# Refining a nanobody against a phytoene/squalene synthase family protein

The starting design is a nanobody seated on a largely helical, hydrophobic surface of its target, a phytoene/squalene synthase family protein from Flavobacteriales.

Target sequence, possibly a single domain: MKEIFDIVSYRSSEITTKLYSTSFSLGIKALDRELHKPIYAIYGFVRLADEIVDTFHNFDKETLLSKFKHDTHESIKDKISLNPILNSFQDVVNSYNIDLDLVDTF

Starting nanobody: EVQLVESGGGLVQAGGSLRLSCVASGITLDGELNAWYRQPPGNERDWVATIVAFVPLYADSVKGRFTVSRDNAKNTLYLQMNSLEPEDTATYYCWDGREQIWGQGTLVTVSS

Backbone model:
Amino acid sequence: MKEIFDIVSYRSSEITTKLYSTSFSLGIKALDRELHKPIYAIYGFVRLADEIVDTFHNFDKETLLSKFKHDTHESIKDKISLNPILNSFQDVVNSYNIDLDLVDTF
Amino acid sequence: EVQLVESGGGLVQAGGSLRLSCVASGITLDGELNAWYRQPPGNERDWVATIVAFVPLYADSVKGRFTVSRDNAKNTLYLQMNSLEPEDTATYYCWDGREQIWGQGTLVTVSS
Repeated sequence: MKEIFDIVSYRSSEITTKLYSTSFSLGIKALDRELHKPIYAIYGFVRLADEIVDTFHNFDKETLLSKFKHDTHESIKDKISLNPILNSFQDVVNSYNIDLDLVDTF
Repeated sequence: EVQLVESGGGLVQAGGSLRLSCVASGITLDGELNAWYRQPPGNERDWVATIVAFVPLYADSVKGRFTVSRDNAKNTLYLQMNSLEPEDTATYYCWDGREQIWGQGTLVTVSS
């Protein structure tokens, strides 16, 4: 059921955020509760992209980044991704009508 | 000392525009979580906009009229407010999520 998968996706982004930054996670909790899930989804996406560029040195970073960019655009178009981080991100992009030009500049 | 200082508020006629600035000192704003809130006279502080790294989110009441941005070189958060309405009258506050601190606020008054 896609609804359960969407819950898993948002929780995966929350876990990602909490593991990579305690201070960012605490900042989120100080904001209005309705903002928590979309902010986790955005941060999880940004963090994964940054890890490809800055951390995964022993892997083919160019191929990984190209695939990540492609999958990001496909997820927004299709309104689903089997990658939980991309799935919650596309849901936020589509729900908040986030400018695709901003997504392309990362 | 860590500070956020807002500026750019004032009196403006309905339909007008203002650009608010929030200059950070003692902390960098790069790539982090920042927000604008506003407190209308006699009311609680309301969320206006948040920026998460480079991605903005807006309250429904300001979507399409307000734009949040950050200039990391100037360590400054901006709020461009267009098509202002009397209901936008409030003290506007800048917020940083890392330090969980507020600025002092800048008053915006929109006359009809």

All structures and outcomes here are predictions from a structural model, plausible but not verified by measurement. Numbering runs sequentially along each chain and follows no antibody scheme. Residues belong to the binder unless marked as the target's.

In CDR1, L33 lies among target F24, G27, I28, L31 and I39. CDR2, from V52 to L57, covers a patch that includes target I42, V46, Y96, I98 and L102. Framework Y37 and CDR3 W95 both meet target L31, while framework W47 rests on target L35. This design is the first lead.

## Candidate 1: L57I

For L57I, predicted binding to the target is higher. In CDR2, leucine touches target I42 and Y96, whereas isoleucine keeps only Y96. The contacts do not explain the gain, although a β-branched side chain may suit the local backbone. This candidate becomes the current lead.

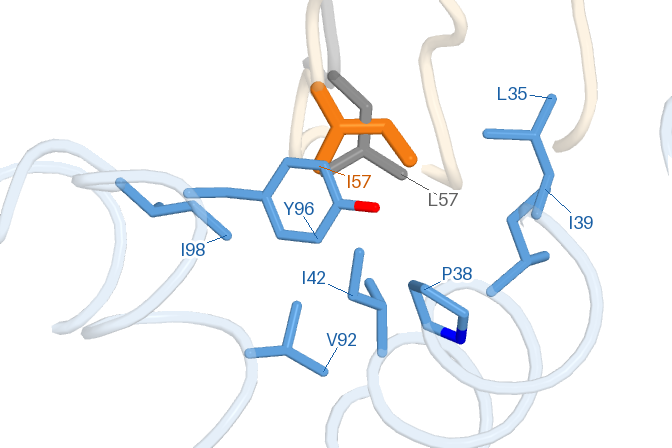
L57I near target I42 and Y96, with the old side chain gray, the new one orange and target residues blue. The close-ups each come from a single predicted structure, whose polar contacts are dashed; the text goes by what most predictions agree on, which may be fewer bonds.

## Candidate 2: G31S

Variant G31S is modelled as a binder equivalent to the current lead. Glycine in CDR1 only grazes target F24, and serine finds no lasting partner for its hydroxyl. The replacement is not kept.

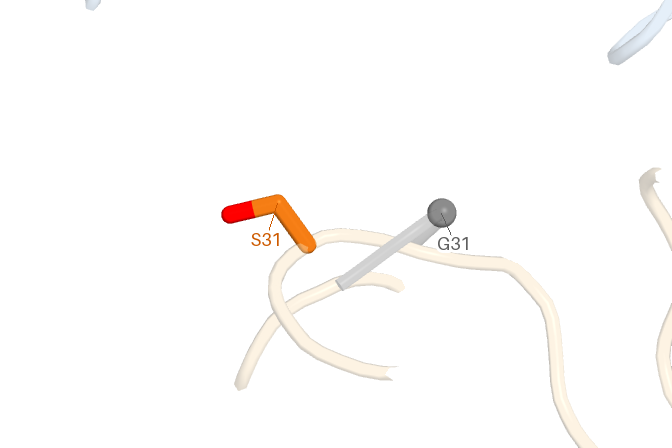
G31S, with the old binder laid onto the new pose and no target residue close enough to draw.

## Candidate 3: V55W

With V55W, the complex is predicted to form less readily. Valine in CDR2 touches target I42 and I98; tryptophan also reaches target F45, V46, F89, L102 and V103. However, V52 loses target Y43 and A53 loses target V46, suggesting that the bulky indole displaces its neighbors. Valine stays.

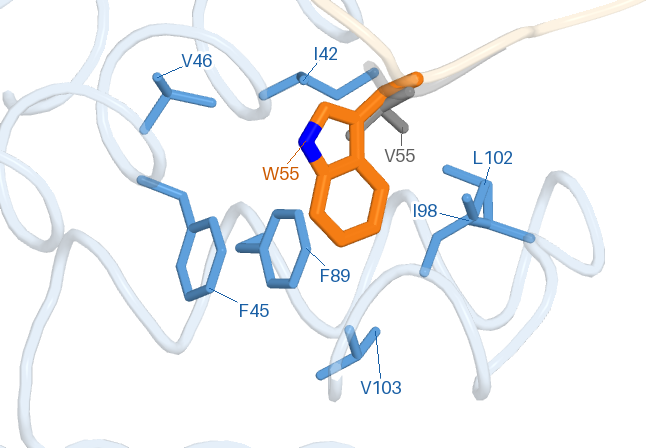
V55W among target I42, F45, V46, F89 and I98.

## Candidate 4: R98N

Given R98N, the variant is expected to equal the current lead in binding. Arginine in CDR3 makes no stable contact and asparagine merely brushes target S23, so the charge appears to matter little. The lead is unchanged.

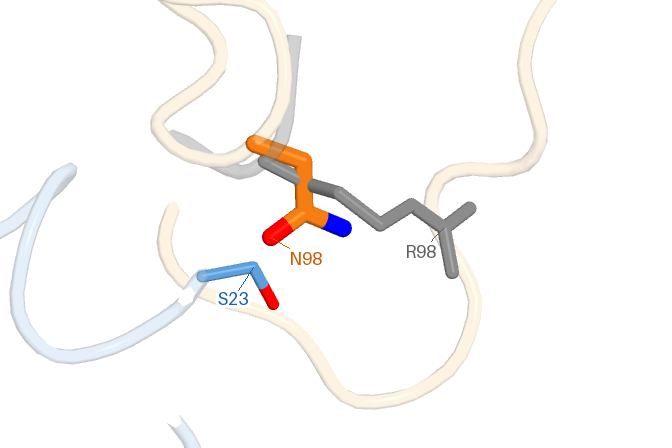
R98N beside target S23.

## Candidate 5: L33Y

The replacement is L33Y, and predicted affinity worsens sharply. Tyrosine keeps this CDR1 position's contacts with target F24, G27, I28, L31 and I39, adding hydrogen bonds to the backbone of target G27 and I28. These may not repay the cost of fitting a longer, hydroxyl-tipped side chain into nonpolar surroundings. Leucine is retained.

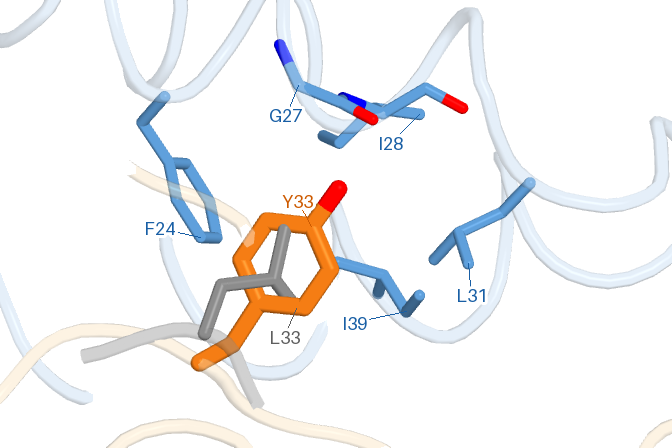
L33Y among target F24, G27, I28, L31 and I39.

## Candidate 6: I57F

With I57F, affinity will probably decrease greatly. Isoleucine rests on target Y96, while phenylalanine also spreads over target L35, P38, I42 and V92. F54 and W95 gain contacts, but V52, A53 and P56 lose target Y43, V46 and L102, respectively. The ring seems to shift how CDR2 sits, and it is not adopted.

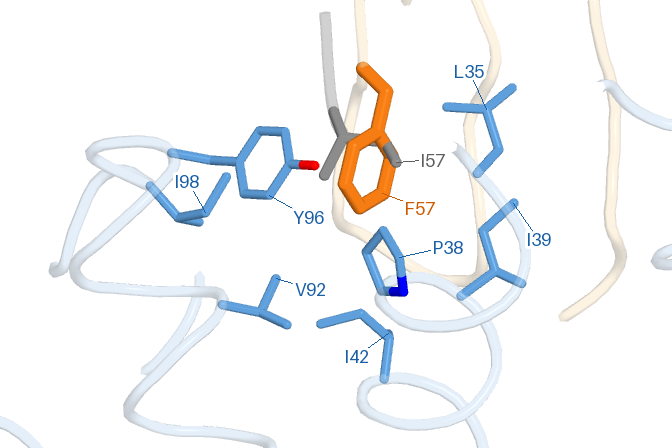
I57F near target L35, P38, I42, V92 and Y96.

## Candidate 7: G31Y

For G31Y, computed binding is steady. Tyrosine trades glycine's glancing contact with target F24 for packing against target S23. A ring against a small polar residue at the interface edge apparently adds little, and the lead stands.

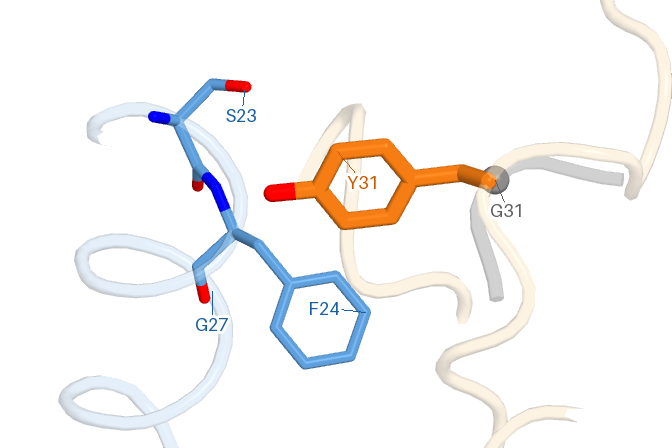
G31Y beside target S23, F24 and G27.

## Candidate 8: V52L

Variant V52L is predicted to bind about as well as the current lead. In CDR2, leucine keeps target F24, I42 and Y43 but loses target I39, which I57 picks up. W95 gains target A30, and Q100 hydrogen-bonds to the backbone of target L26. These changes seem to balance, and valine stays.

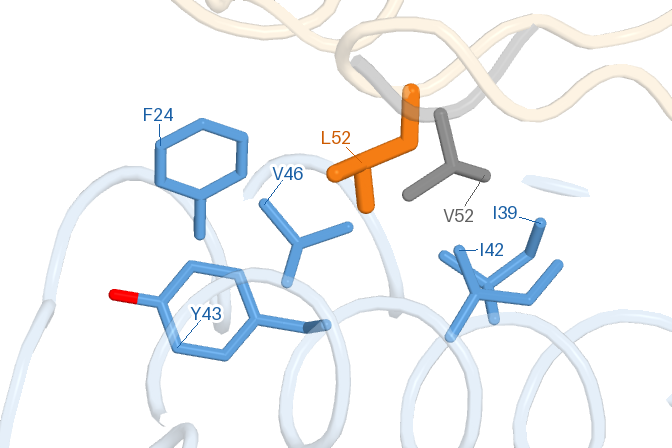
V52L among target F24, I39, I42 and Y43.

## Candidate 9: G31P

Upon the G31P replacement, the modelled complex forms more readily. Proline gives up glycine's faint touch on target F24 and has no steady contact itself. Elsewhere, E32 gains target Y43, W95 gains target A30, and Y37 hydrogen-bonds to the backbone of target D32.

Since serine and tyrosine make no difference here, proline's restricted backbone may be holding CDR1 in a favorable shape. G31P joins L57I in the current lead.

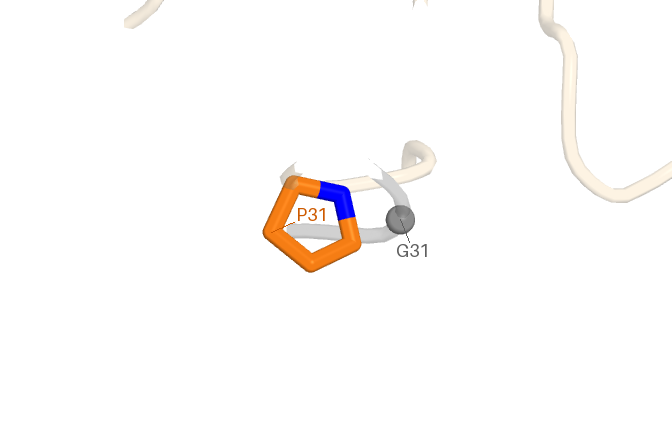
G31P, with no target residue near enough to draw.

## Candidate 10: F54Y+V55I+G97N

Given F54Y+V55I+G97N, the variant is expected to surpass the current lead in binding. In CDR2, Y54 keeps target V46 and T105 but loses target L102, while I55 adds target F45 and F89 to valine's partners, target I42 and I98. In CDR3, N97 skims target S23, F24 and G27, where glycine brushed only the last. Y37 gains a further hydrogen bond to target D32, and L33 loses target G27.

Isoleucine's extra carbon plausibly fills hydrophobic space without tryptophan's crowding, but no single replacement can be credited. All three are carried forward.

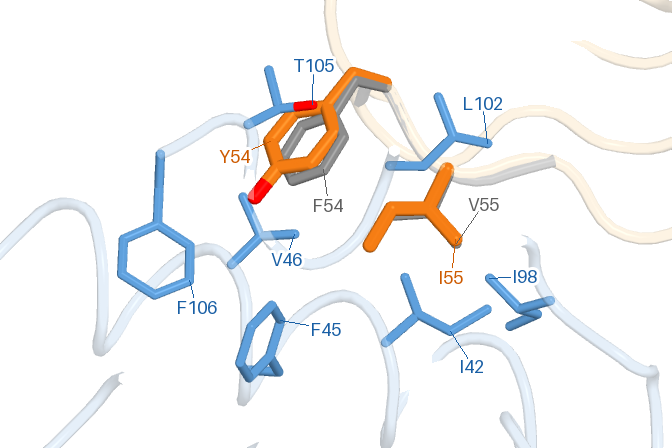
F54Y and V55I near target I42, F45, V46, I98 and T105.

## Candidate 11: L33Y

L33Y is now made in the current lead, and predicted affinity worsens. Tyrosine keeps leucine's partners and adds target G27. Although I57 and W102 gain contacts, Y37 loses its hydrogen bond to the backbone of target D32, and W95 loses target A30. Tyrosine again seems hard to accommodate and is dropped.

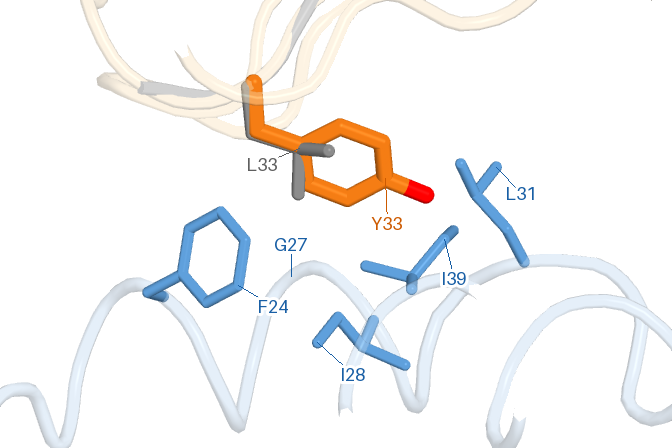
L33Y beside target F24, G27, I28, L31 and I39.

## Candidate 12: E32D

With E32D, affinity is expected to stay put. Both acids lie against target F24 and Y43, so shortening this CDR1 side chain preserves its charge and its partners. Glutamate remains.

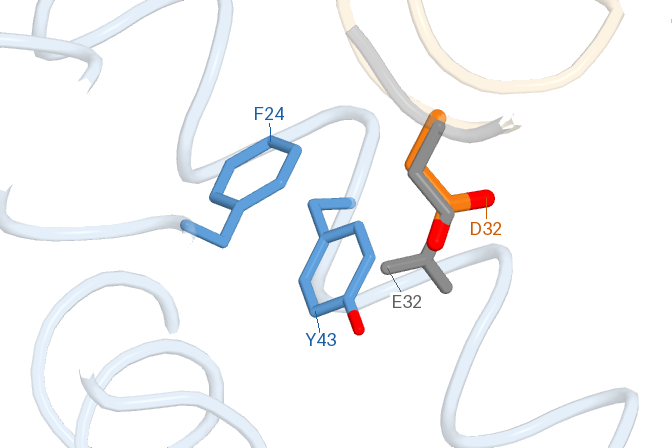
E32D beside target F24 and Y43.

## Candidate 13: A53V

For A53V, predicted binding holds steady. Valine in CDR2 keeps alanine's contact with target V46 and adds target Y43, to which E32 now hydrogen-bonds. There seems to be room for valine but no clear benefit, so alanine stays.

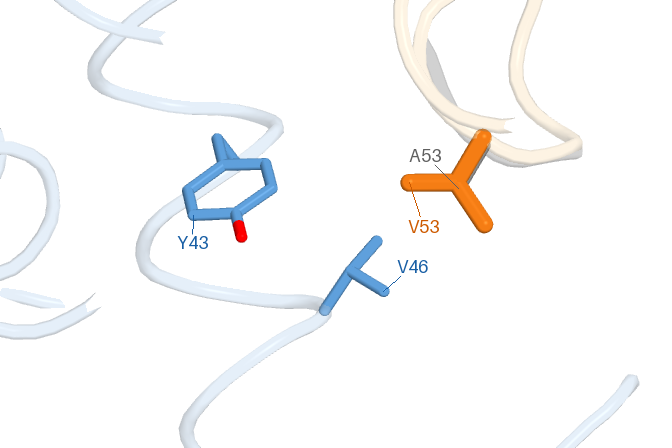
A53V beside target Y43 and V46.

## Candidate 14: I57Y

Variant I57Y is modelled as a compromised binder. Isoleucine now touches target Y96 and I98. Tyrosine adds target L35, P38, I39 and I42, with a hydrogen bond to the backbone of target L35. As with phenylalanine, wider contact accompanies a poorer result, suggesting that a ring fits awkwardly here. Isoleucine is retained.

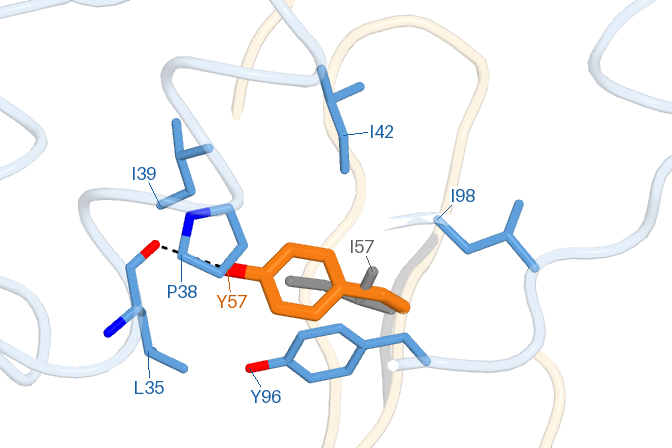
I57Y among target L35, P38, I39, I42, Y96 and I98.

## Candidate 15: L29I

Following L29I, the complex is predicted to form as readily as before. Neither isomer makes lasting contact with the target from this CDR1 position, which fits the neutral result. The lead is unchanged.

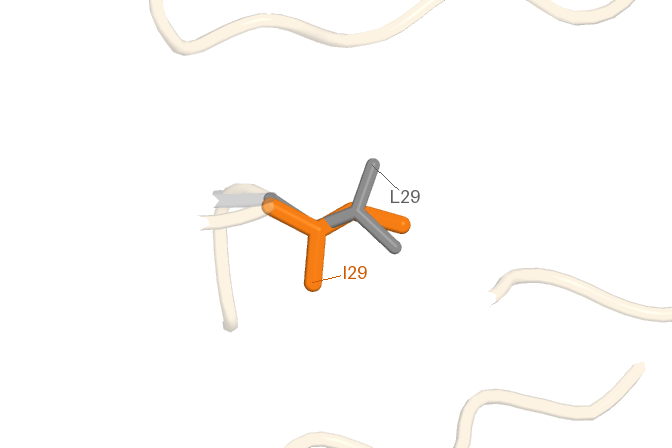
L29I, with no target residue within drawing range.

## Candidate 16: T50Y

Given T50Y, the variant is expected to fall short of the current lead in binding. Threonine in CDR2 touches target I39, and tyrosine extends to target L31 and L35 as well. It appears to crowd out existing packing: L33 loses target I28 and L31, and Y37 also loses target L31. Binder D46 also approaches target D32, bringing like charges together. Threonine stays.

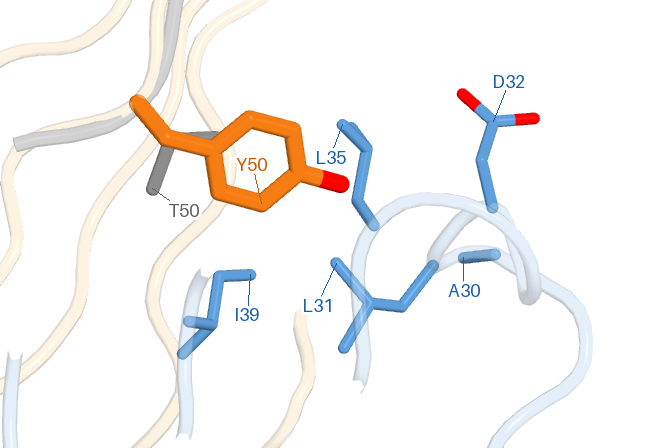
T50Y near target L31, D32, L35 and I39.

## Candidate 17: T50D+Y54W+N97Q

The replacements are T50D+Y54W+N97Q, and computed affinity worsens. D50 keeps target I39. W54 keeps target V46 and T105, adds target F106 and hydrogen-bonds to the backbone of target L102. Q97 exchanges light contacts for packing against target G27, and E32 hydrogen-bonds to target Y43.

A carboxylate against nonpolar target I39 may outweigh these gains, although the individual effects cannot be separated. None of the three is kept.

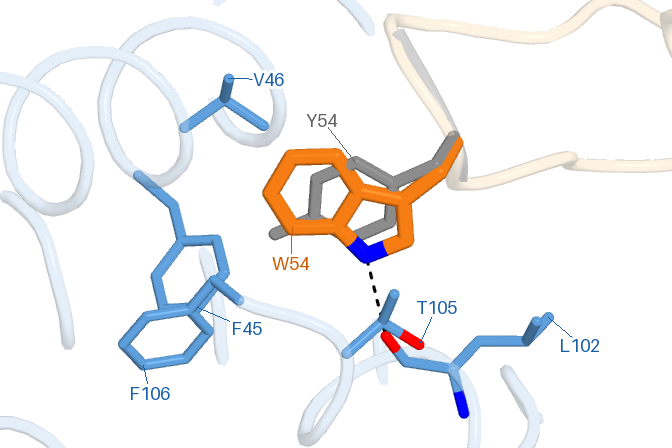
Y54W near target V46, L102, T105 and F106.

## Candidate 18: I55E

With I55E, affinity is predicted to fall steeply. Glutamate keeps target I42 and touches target L102, but loses target F45, F89 and I98. The likely costs are lost packing and a charge drawn out of water into a hydrophobic pocket. Isoleucine remains.

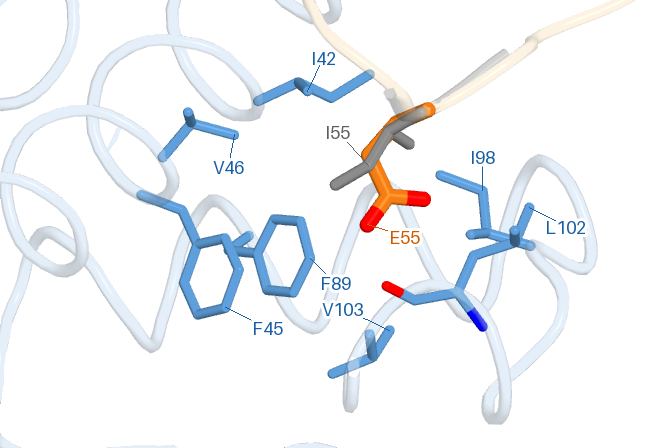
I55E among target I42, F45, F89, I98 and L102.

## Candidate 19: L33F

For L33F, modelled binding is steady. Phenylalanine keeps leucine's partners and adds target G27. W47 gains target Y96 and I57 gains target I42, but V52 loses target I39, and E32 leaves target Y43 and nears the like charge of target D50. Because this ring is tolerated, tyrosine's penalty probably comes from its hydroxyl. Leucine stays.

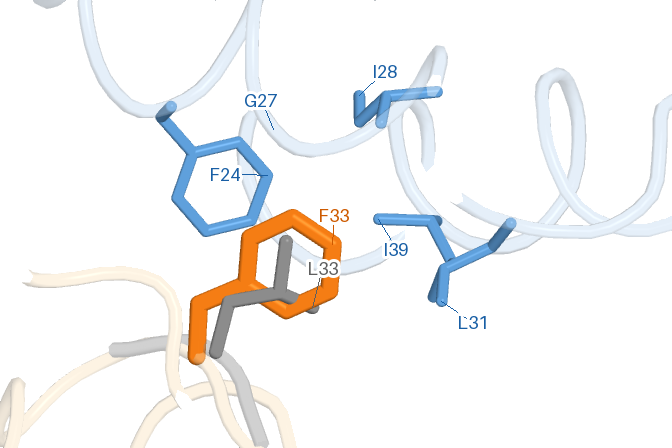
L33F among target F24, G27, I28, L31 and I39.

## The final design

Candidate 10 is the best design overall. It carries G31P+F54Y+V55I+L57I+G97N and is predicted to bind far better than the start, with a confidently modelled interface.

Final sequence: EVQLVESGGGLVQAGGSLRLSCVASGITLDPELNAWYRQPPGNERDWVATIVAYIPIYADSVKGRFTVSRDNAKNTLYLQMNSLEPEDTATYYCWDNREQIWGQGTLVTVSS

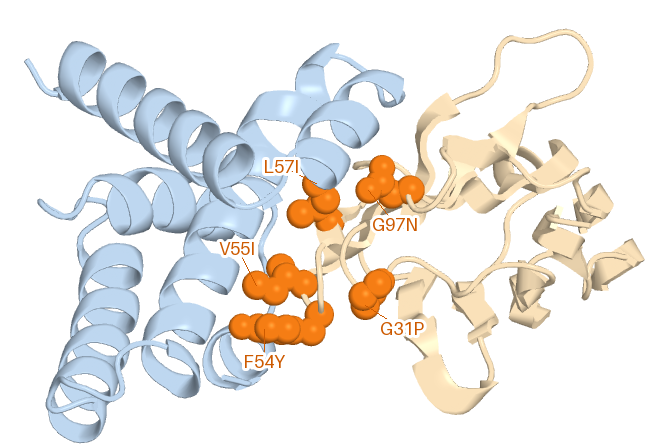
The final complex, with the target pale blue, the binder pale orange and the changed side chains as orange spheres.

## What the target wants from a binder

The predictions favor moderately sized hydrophobic side chains against the target's helices. Position 33 suits leucine or phenylalanine near target F24, I28 and L31, and position 52 accepts valine or leucine. Isoleucine suits position 55, reaching target F45 and F89, and position 57, beside target Y96. Around this core, Y37 hydrogen-bonds to target D32, while W47, Y54 and W95 supply aromatic packing. Proline is favored at 31, probably for loop shape. The benefit of Y54, I55 and N97 is seen only as a set.

The predictions disfavor tyrosine at 33 or 50, phenylalanine or tyrosine at 57, and tryptophan or especially glutamate at 55. Aspartate at 50 is also suspect, while the replacements tried at 29, 32, 53 and 98 change little. Above all, the predictions argue against bulk that gains its own contacts at the expense of neighboring packing.